The starting design is a 66-residue minibinder that lays two helices and a tail across its target, a sigma-70 family RNA polymerase sigma factor from Planococcaceae (possibly just one domain of it).

Target: MIIDYENEDIHELAREEWLKEIAYTYGDQITKLAYSYLKDWNQAQDVAQDVLLTCFKNYENRSKISSYKAWIYRVTVNRSKDILKSSFLKKVVLNNSLVKLIHAVEHSPETAALRNEENNQLIEAVFALPIKYREVVLLYYYEELDTKEISEIIRINENTVRTRLRRARDRLGDLLKGGSLNE

Starting binder: MRRSRKETSRTRRRRERRERRIVRRIFREVWQERRGNKNSEDDFQLELKESFSKILGDDDFFDRAK

Predicted structure:
């Protein structure tokens, strides 16, 4: 009689322990991926919690997922895009440039200073891209995913991924040429 | 008038609120353990700079299939 309640408690404890492993393994990756869309660290952390909740709800089906990383990334991308469609959150994203400047790190090594400005310009240009270009650039160059993996995560065909990467590189090249030299 | 729908909907909302509290607690605990080392947002900005500095220096990144 009492055994049935103890079995449910053991099952819930195992589900929580599993979620801890997921959060430890993927929590930072989810947050960084969401930030690449939202440009706001607090909102990215909220997305990470929403994604972890989805994992928690899907506990019973976890073994049926062939690539758990790819599935988590797809959930993260979809959630981030849903938030961006909200007019309220679009307004918040536009304002976060000022908050980021306020929280900038004061100190950096001397040798990093010369590359730092060019790197800042490139990163700013990447985050200024339309989402369809920004997402493929970050997934390919930062996350180091191949075009097939990206195709599966964002649900476009692989040839479209290649085309978007090429167009994104062209746009970034033009921006950096215009920003780097001749007065 | 059927009450079973209202009870199922209320039960579902109660379970979802409970699960959100559990997820929030776990996320905070894992986050606090990692925060003892470094701020993750600052780490991400540094990671982006390092990743894209390779592209600026050595890659065919800006080659438009010339």
């Amino acid at each position: 009689m009492i055994i049935d309640y103890e079995n449910e408690d053991i099952h819930e404890l195992a589900r929580e322990e599993w979620l801890k492993e997921i959060a430890y393994t993927y929590g930072d990756q989810i947050t960084k991926l969401a930030y690449s869309y939202l440009k706001d660290w607090n909102q990215a952390q909220d997305v990470a919690q929403d994604v972890l909740l989805t994992c928690f709800k899907n506990y019973e089906n976890r073994s049926k997922i062939s690539s758990y990383k790819a599935w988590i990334y797809r959930v993260t991308v979809n959630r981030s895009k849903d938030i961006l469609k909200s007019s309220f959150l679009k307004k918040v994203v536009l304002n976060n440039s000022l908050v980021k400047l306020i929280h900038a790190v004061e100190h950096s090594p001397e040798t990093a200073a010369l590359r730092n400005e060019e790197n800042n310009q490139l990163i700013e240009a990447v985050f200024a891209l339309p989402i369809k270009y920004r997402e493929v650039v970050l997934l390919y160059y930062y996350e180091e995913l191949d075009t097939k993996e990206i195709s599966e995560i964002i649900r476009i065909n692989e040839n479209t991924v290649r085309t978007r990467l090429r167009r994104a590189r062209d746009r970034l090249g033009d921006l950096l040429k215009g920003g780097s030299l001749n007065e | 008038m059927r009450r079973s729908r209202k009870e199922t909907s209320r039960t579902r909302r109660r379970r979802e609120r409970r699960e959100r509290r559990i997820v929030r607690r776990i996320f905070r605990e894992v986050w606090q353990e990692r925060r003892g080392n470094k701020n993750s947002e600052d780490d991400f900005q540094l990671e982006l700079k390092e990743s894209f500095s390779k592209i600026l220096g050595d890659d065919d990144f800006f080659d438009r299939a010339k």

The binder's first helix sets I22, V23, I26 and F27 against a target surface that includes L19, L52 and F56. Its second helix runs from target Y35 toward L122 and Y141, and its tail reaches target L172. All structures and effects here come from computer prediction, and none has been confirmed by experiment. Each design makes swaps in the binder and is compared with the reference, the best design so far.

## Design 1

Q: What does E41P/A65R do to the starting design?

A: Predicted affinity stays about level, so the reference stands. In the loop between the binder's helices, proline rests against target W41 just as glutamate did. Tail position 65 makes no lasting contact as either alanine or arginine.

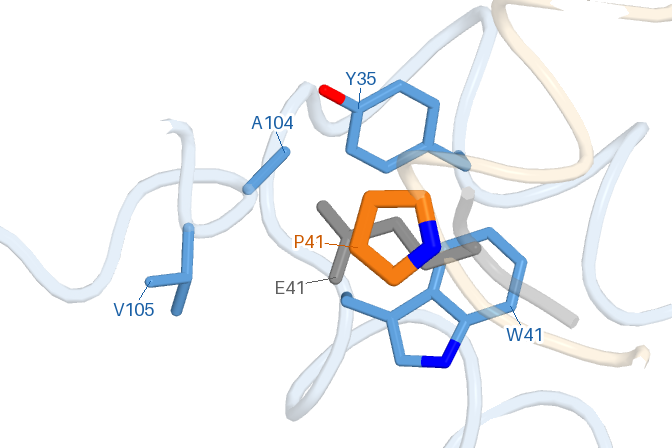
E41P is shown near target Y35, W41 and V105, with the old side chain gray, the new one orange and target residues blue. Here and below, any dashes link polar atoms that lie close in one sampled model; the description keeps to bonds found in a majority of the models.

## Design 2

Q: How does the binder fare with E19G/F44W?

A: Predicted affinity falls sharply, and both swaps are dropped. In the first helix, E19 forms a salt bridge with target R15 and lies against F56. Glycine loses the bridge, only grazes F56 and generally destabilizes helices. In the second helix, tryptophan keeps the phenylalanine's target neighbors, K32, Y35, W41 and Y142, but needs more room. Either swap could contribute.

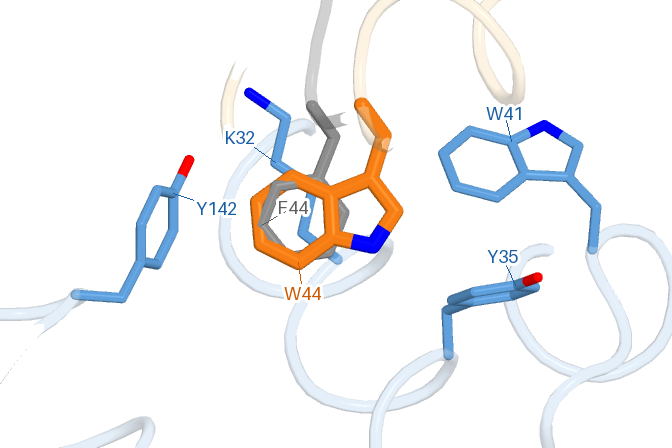
F44W is shown among target K32, Y35, W41 and Y142.

## Design 3

Q: What happens with F61V in the tail?

A: The swap is expected to make little difference and is not kept. Phenylalanine lies against target Y141, R169 and L172, whereas valine touches Y140 instead. The tail seems able to settle elsewhere, which suggests that this aromatic ring is dispensable.

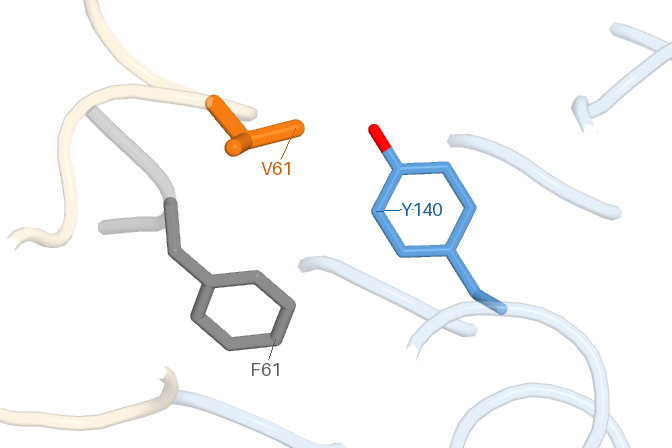
F61V is shown near target Y140, with the old binder laid onto the new pose.

## Design 4

Q: What comes of S40T, in the loop between the helices?

A: Predicted affinity hardly moves, and serine stays. It only brushes target D28 and W41, and threonine only brushes W41. An extra methyl group apparently has little to work with at this edge of the interface.

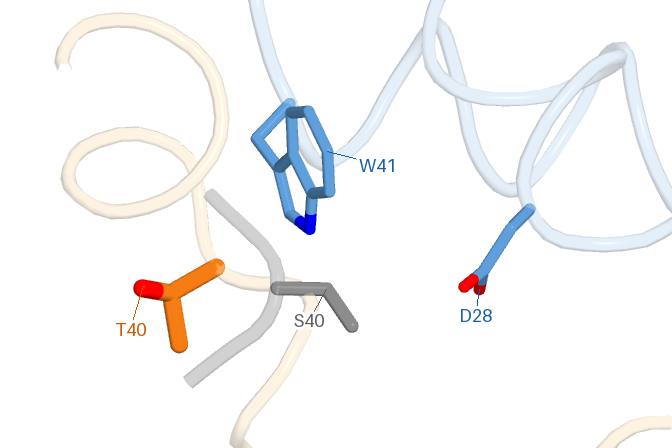
S40T is shown near target D28 and W41.

## Design 5

Q: How does R64L in the tail compare with the reference?

A: The two are about even in predicted affinity, so the reference is unchanged. Arginine forms salt bridges with target D170 and D174 but also sits near the positive K177. Leucine gives up all of this and just skims R169. Attraction and repulsion may partly cancel, or exposed bridges on a mobile tail may be worth little.

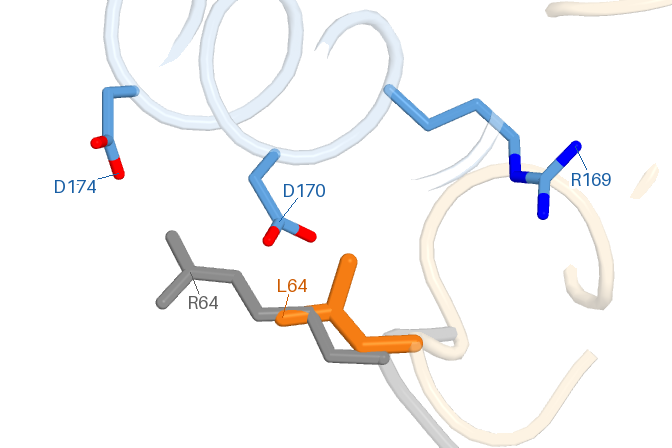
R64L is shown near target R169, D170 and D174.

## Design 6

Q: What about R20L/R64L?

A: The pair is expected neither to help nor to hurt, and is set aside. Position 20 in the first helix has only glancing contact with target L53, whether arginine or leucine. L64 loses the arginine's salt bridges and finds no steady partner. Neither greasy side chain appears to gain a surface to bury against.

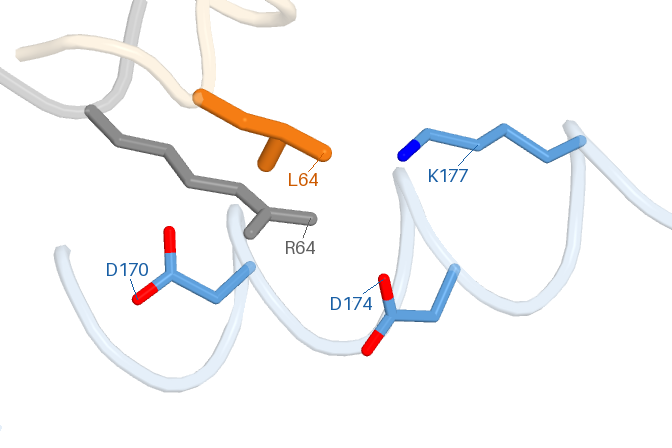
R64L is shown with target D170, D174 and K177.

## Design 7

Q: Where does I22Y/S53E leave the binder?

A: Predicted affinity falls, and neither swap is kept. Tyrosine retains the isoleucine's contacts with target E16 and F56 and adds a hydrogen bond to E16. In the second helix, position 53 goes from grazing target N119 to touching R115.

Nearby, however, binder E19 loses its salt bridge to target R15, and binder V23 loses target L19 and Q49. The larger ring may nudge the first helix out of place, though its effect cannot be separated from that of S53E.

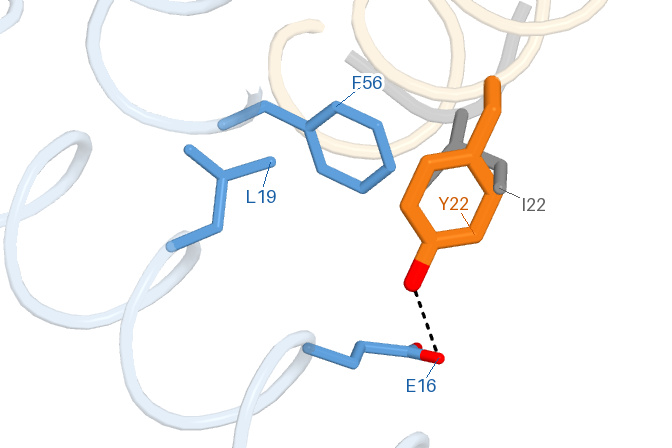
I22Y is shown beside target E16, L19 and F56.

## Design 8

Q: What is the effect of E47Y/F62D?

A: These swaps are expected to hurt, so the reference holds. In the second helix, E47 makes a salt bridge with target K32 and a hydrogen bond to Y142. Tyrosine still leans on Y142 but makes neither bond. In the tail, F62 covers target L172, G173 and L176, a nonpolar patch that the charged aspartate leaves. Either loss could explain the decline.

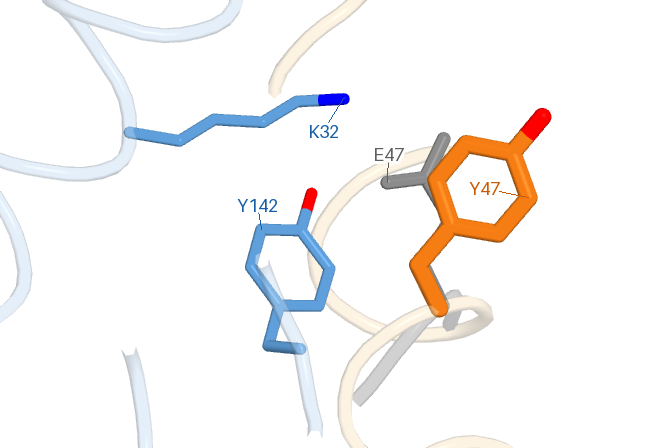
E47Y is shown with target K32 and Y142.

## Design 9

Q: What follows from E41P/Q45F?

A: Predicted affinity rises, and this design becomes the reference. Q45, in the second helix, offers a hydrogen bond to target Y35. Phenylalanine instead nestles among target Y35, L98, L101, I102, I123 and F127, a hydrophobic pocket well suited to a ring. P41 keeps the contact with target W41 and adds Y35 and L101.

Filling the pocket is the likeliest explanation, since E41P brings no gain in design 1. Q45F is never tested alone, though, and the proline may cooperate with it.

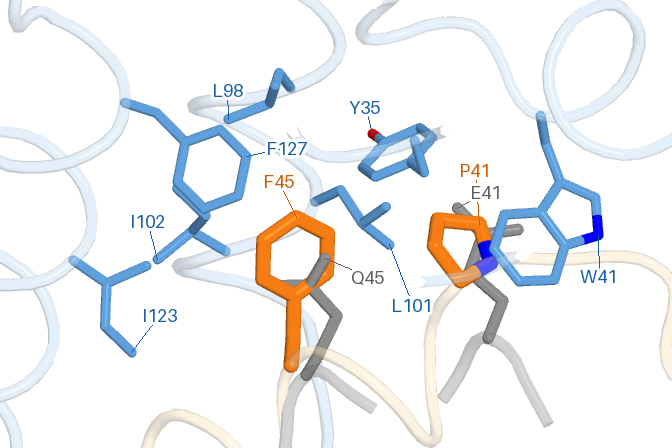
Q45F and E41P are shown with target Y35, W41, L98, L101, I102, I123 and F127.

## Design 10

Q: What does I26V do in the first helix?

A: It leaves predicted affinity much as it is and is not adopted. Isoleucine touches target E16, L19 and K20. Valine, one carbon smaller, lets go of E16 but holds the other two, which seems to be enough.

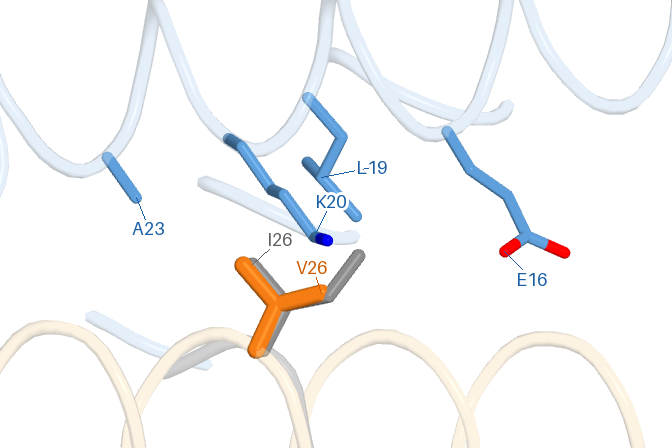
I26V is shown near target E16, L19, K20 and A23.

## Design 11

Q: How does M1L/A65R turn out?

A: No clear change in affinity is predicted, and the reference stays. These positions lie at opposite ends of the binder. Neither has a steady hold on the target before or after, so the new side chains probably have nothing to act on.

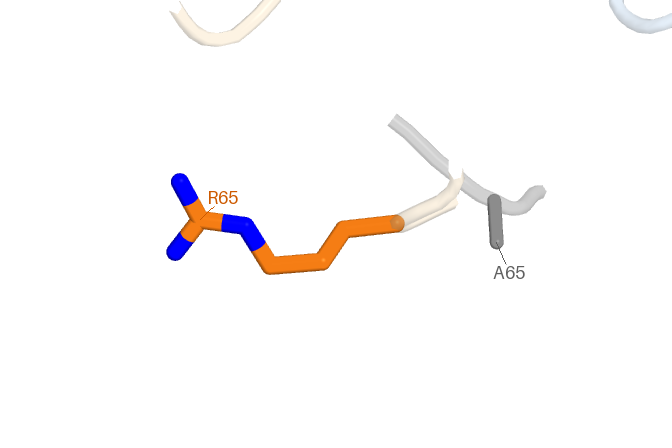
A65R is shown, with no target residue close enough to draw.

## Design 12

Q: What does F44W do by itself, now next to binder F45?

A: The swap is expected to hurt, and phenylalanine stays. Tryptophan keeps the contacts with target K32, Y35 and Y142, reaches F127 and adds a hydrogen bond to Y142. Meanwhile, binder W31 loses target T31 and W41.

The bulkier ring may disturb the surrounding fit, which would also be consistent with design 2. Extra contacts at one position need not improve the whole interface.

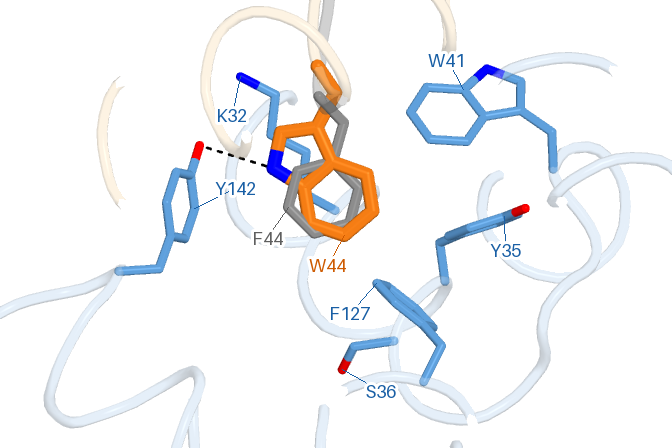
F44W is shown among target K32, Y35, W41, F127 and Y142.

## Design 13

Q: What results from W31S/S53V?

A: Predicted affinity is roughly unchanged, and the pair is not carried forward. In the first helix, W31 rests on target T31 and W41, and serine loses both. Position 53 trades a faint touch on target N119 for contact with T111, and binder R34 regains a salt bridge to target D28. Gains may offset losses, or W31 may matter less than its size suggests.

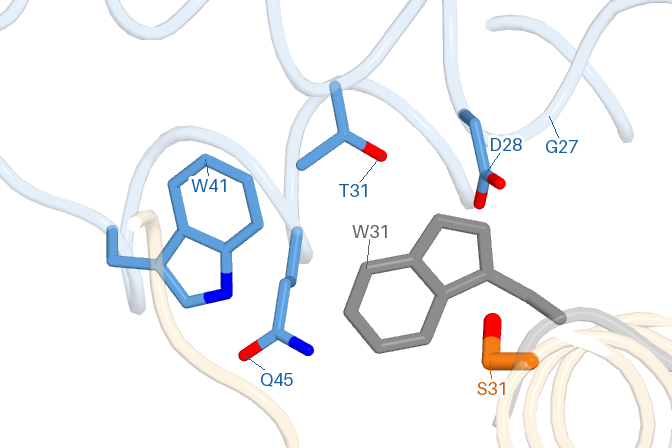
W31S is shown near target D28, T31, W41 and Q45.

## Design 14

Q: How does R35N, at the end of the first helix, affect the design?

A: This swap is expected to help, and the design takes over as the reference. Arginine forms a salt bridge with target D28 but brings its positive charge close to target K32. The neutral asparagine hydrogen-bonds to D28, and binder R34 now supplies the salt bridge. The gain plausibly comes from easing repulsion while keeping D28 engaged.

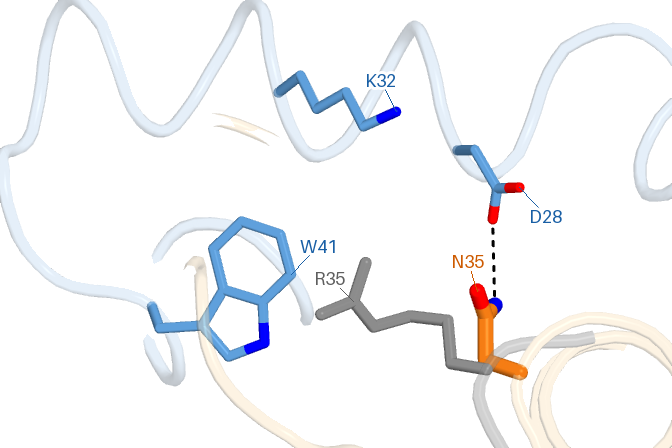
R35N is shown with target D28, K32 and W41.

## Design 15

Q: What does M1L/R64L do to this reference?

A: Predicted affinity holds about steady, so neither swap is retained. Position 1 remains away from the target. R64 here only grazes target R169, and leucine sits against it more fully. As in designs 5 and 6, the choice between these two side chains seems unimportant.

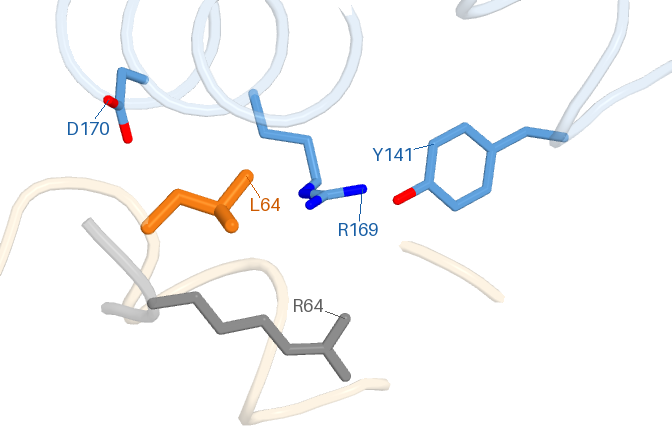
R64L is shown near target Y141, R169 and D170.

## Design 16

Q: What happens with D42A/L56F, both in the second helix?

A: Down goes predicted affinity, and the reference is kept. D42 lies against target V105, while alanine only skims L101 and V105. L56 fits against target E118, N119 and L122, and phenylalanine keeps L122 but trades the others for L176.

Binder N39 also loses its hydrogen bonds to target W41 and Q45, and binder F45 loses target L98. The helix and the loop before it may have shifted, but neither swap can be singled out.

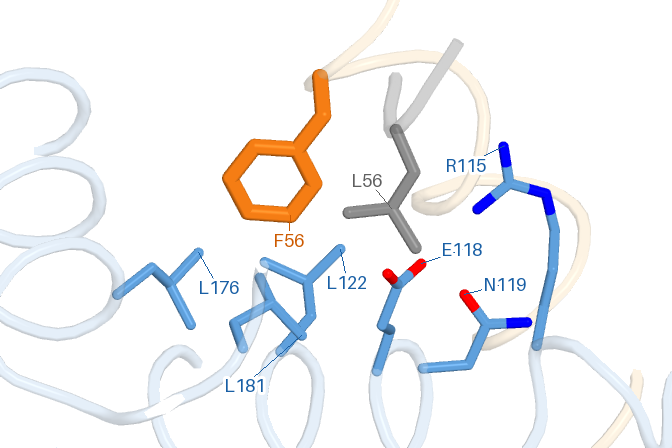
L56F is shown near target R115, E118, N119, L122 and L176.

## What this target wants

The best design overall is design 14, which carries R35N/E41P/Q45F. Its predicted affinity is far above that of the start, and its interface is modelled with confidence.

Final binder: MRRSRKETSRTRRRRERRERRIVRRIFREVWQERNGNKNSPDDFFLELKESFSKILGDDDFFDRAK

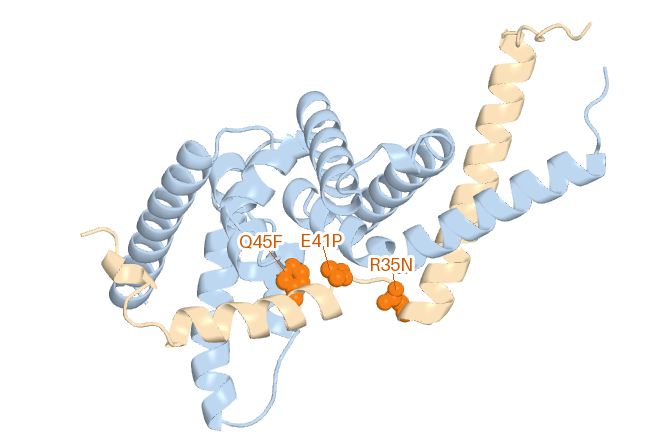
The final complex is shown with the target pale blue, the binder pale orange and the changed side chains as orange spheres.

The predictions favor a hydrophobic anchor in the binder's second helix: F45 in the pocket lined by target Y35, L98, I102 and F127, with P41 alongside and phenylalanine rather than tryptophan at 44. Binder L48 and F52 extend this nonpolar face, and V23 and F27 provide one on the first helix, although none of those four is tested by a swap.

Around that core, the predictions favor a neutral hydrogen-bonding residue at binder position 35, facing target D28 without putting positive charge beside K32. Binder E19 and E47, which pair with target R15 and K32, look worth keeping, as do I22, D42, L56 and F62. That evidence is weaker, because each is replaced only within a losing pair of swaps.

Binder positions 1, 20, 26, 31, 40, 61, 64 and 65 tolerate the swaps tried without a predicted gain. The things to avoid appear to be larger rings where the fit is already close, like charges near each other, and the loss of well-placed salt bridges along the helices.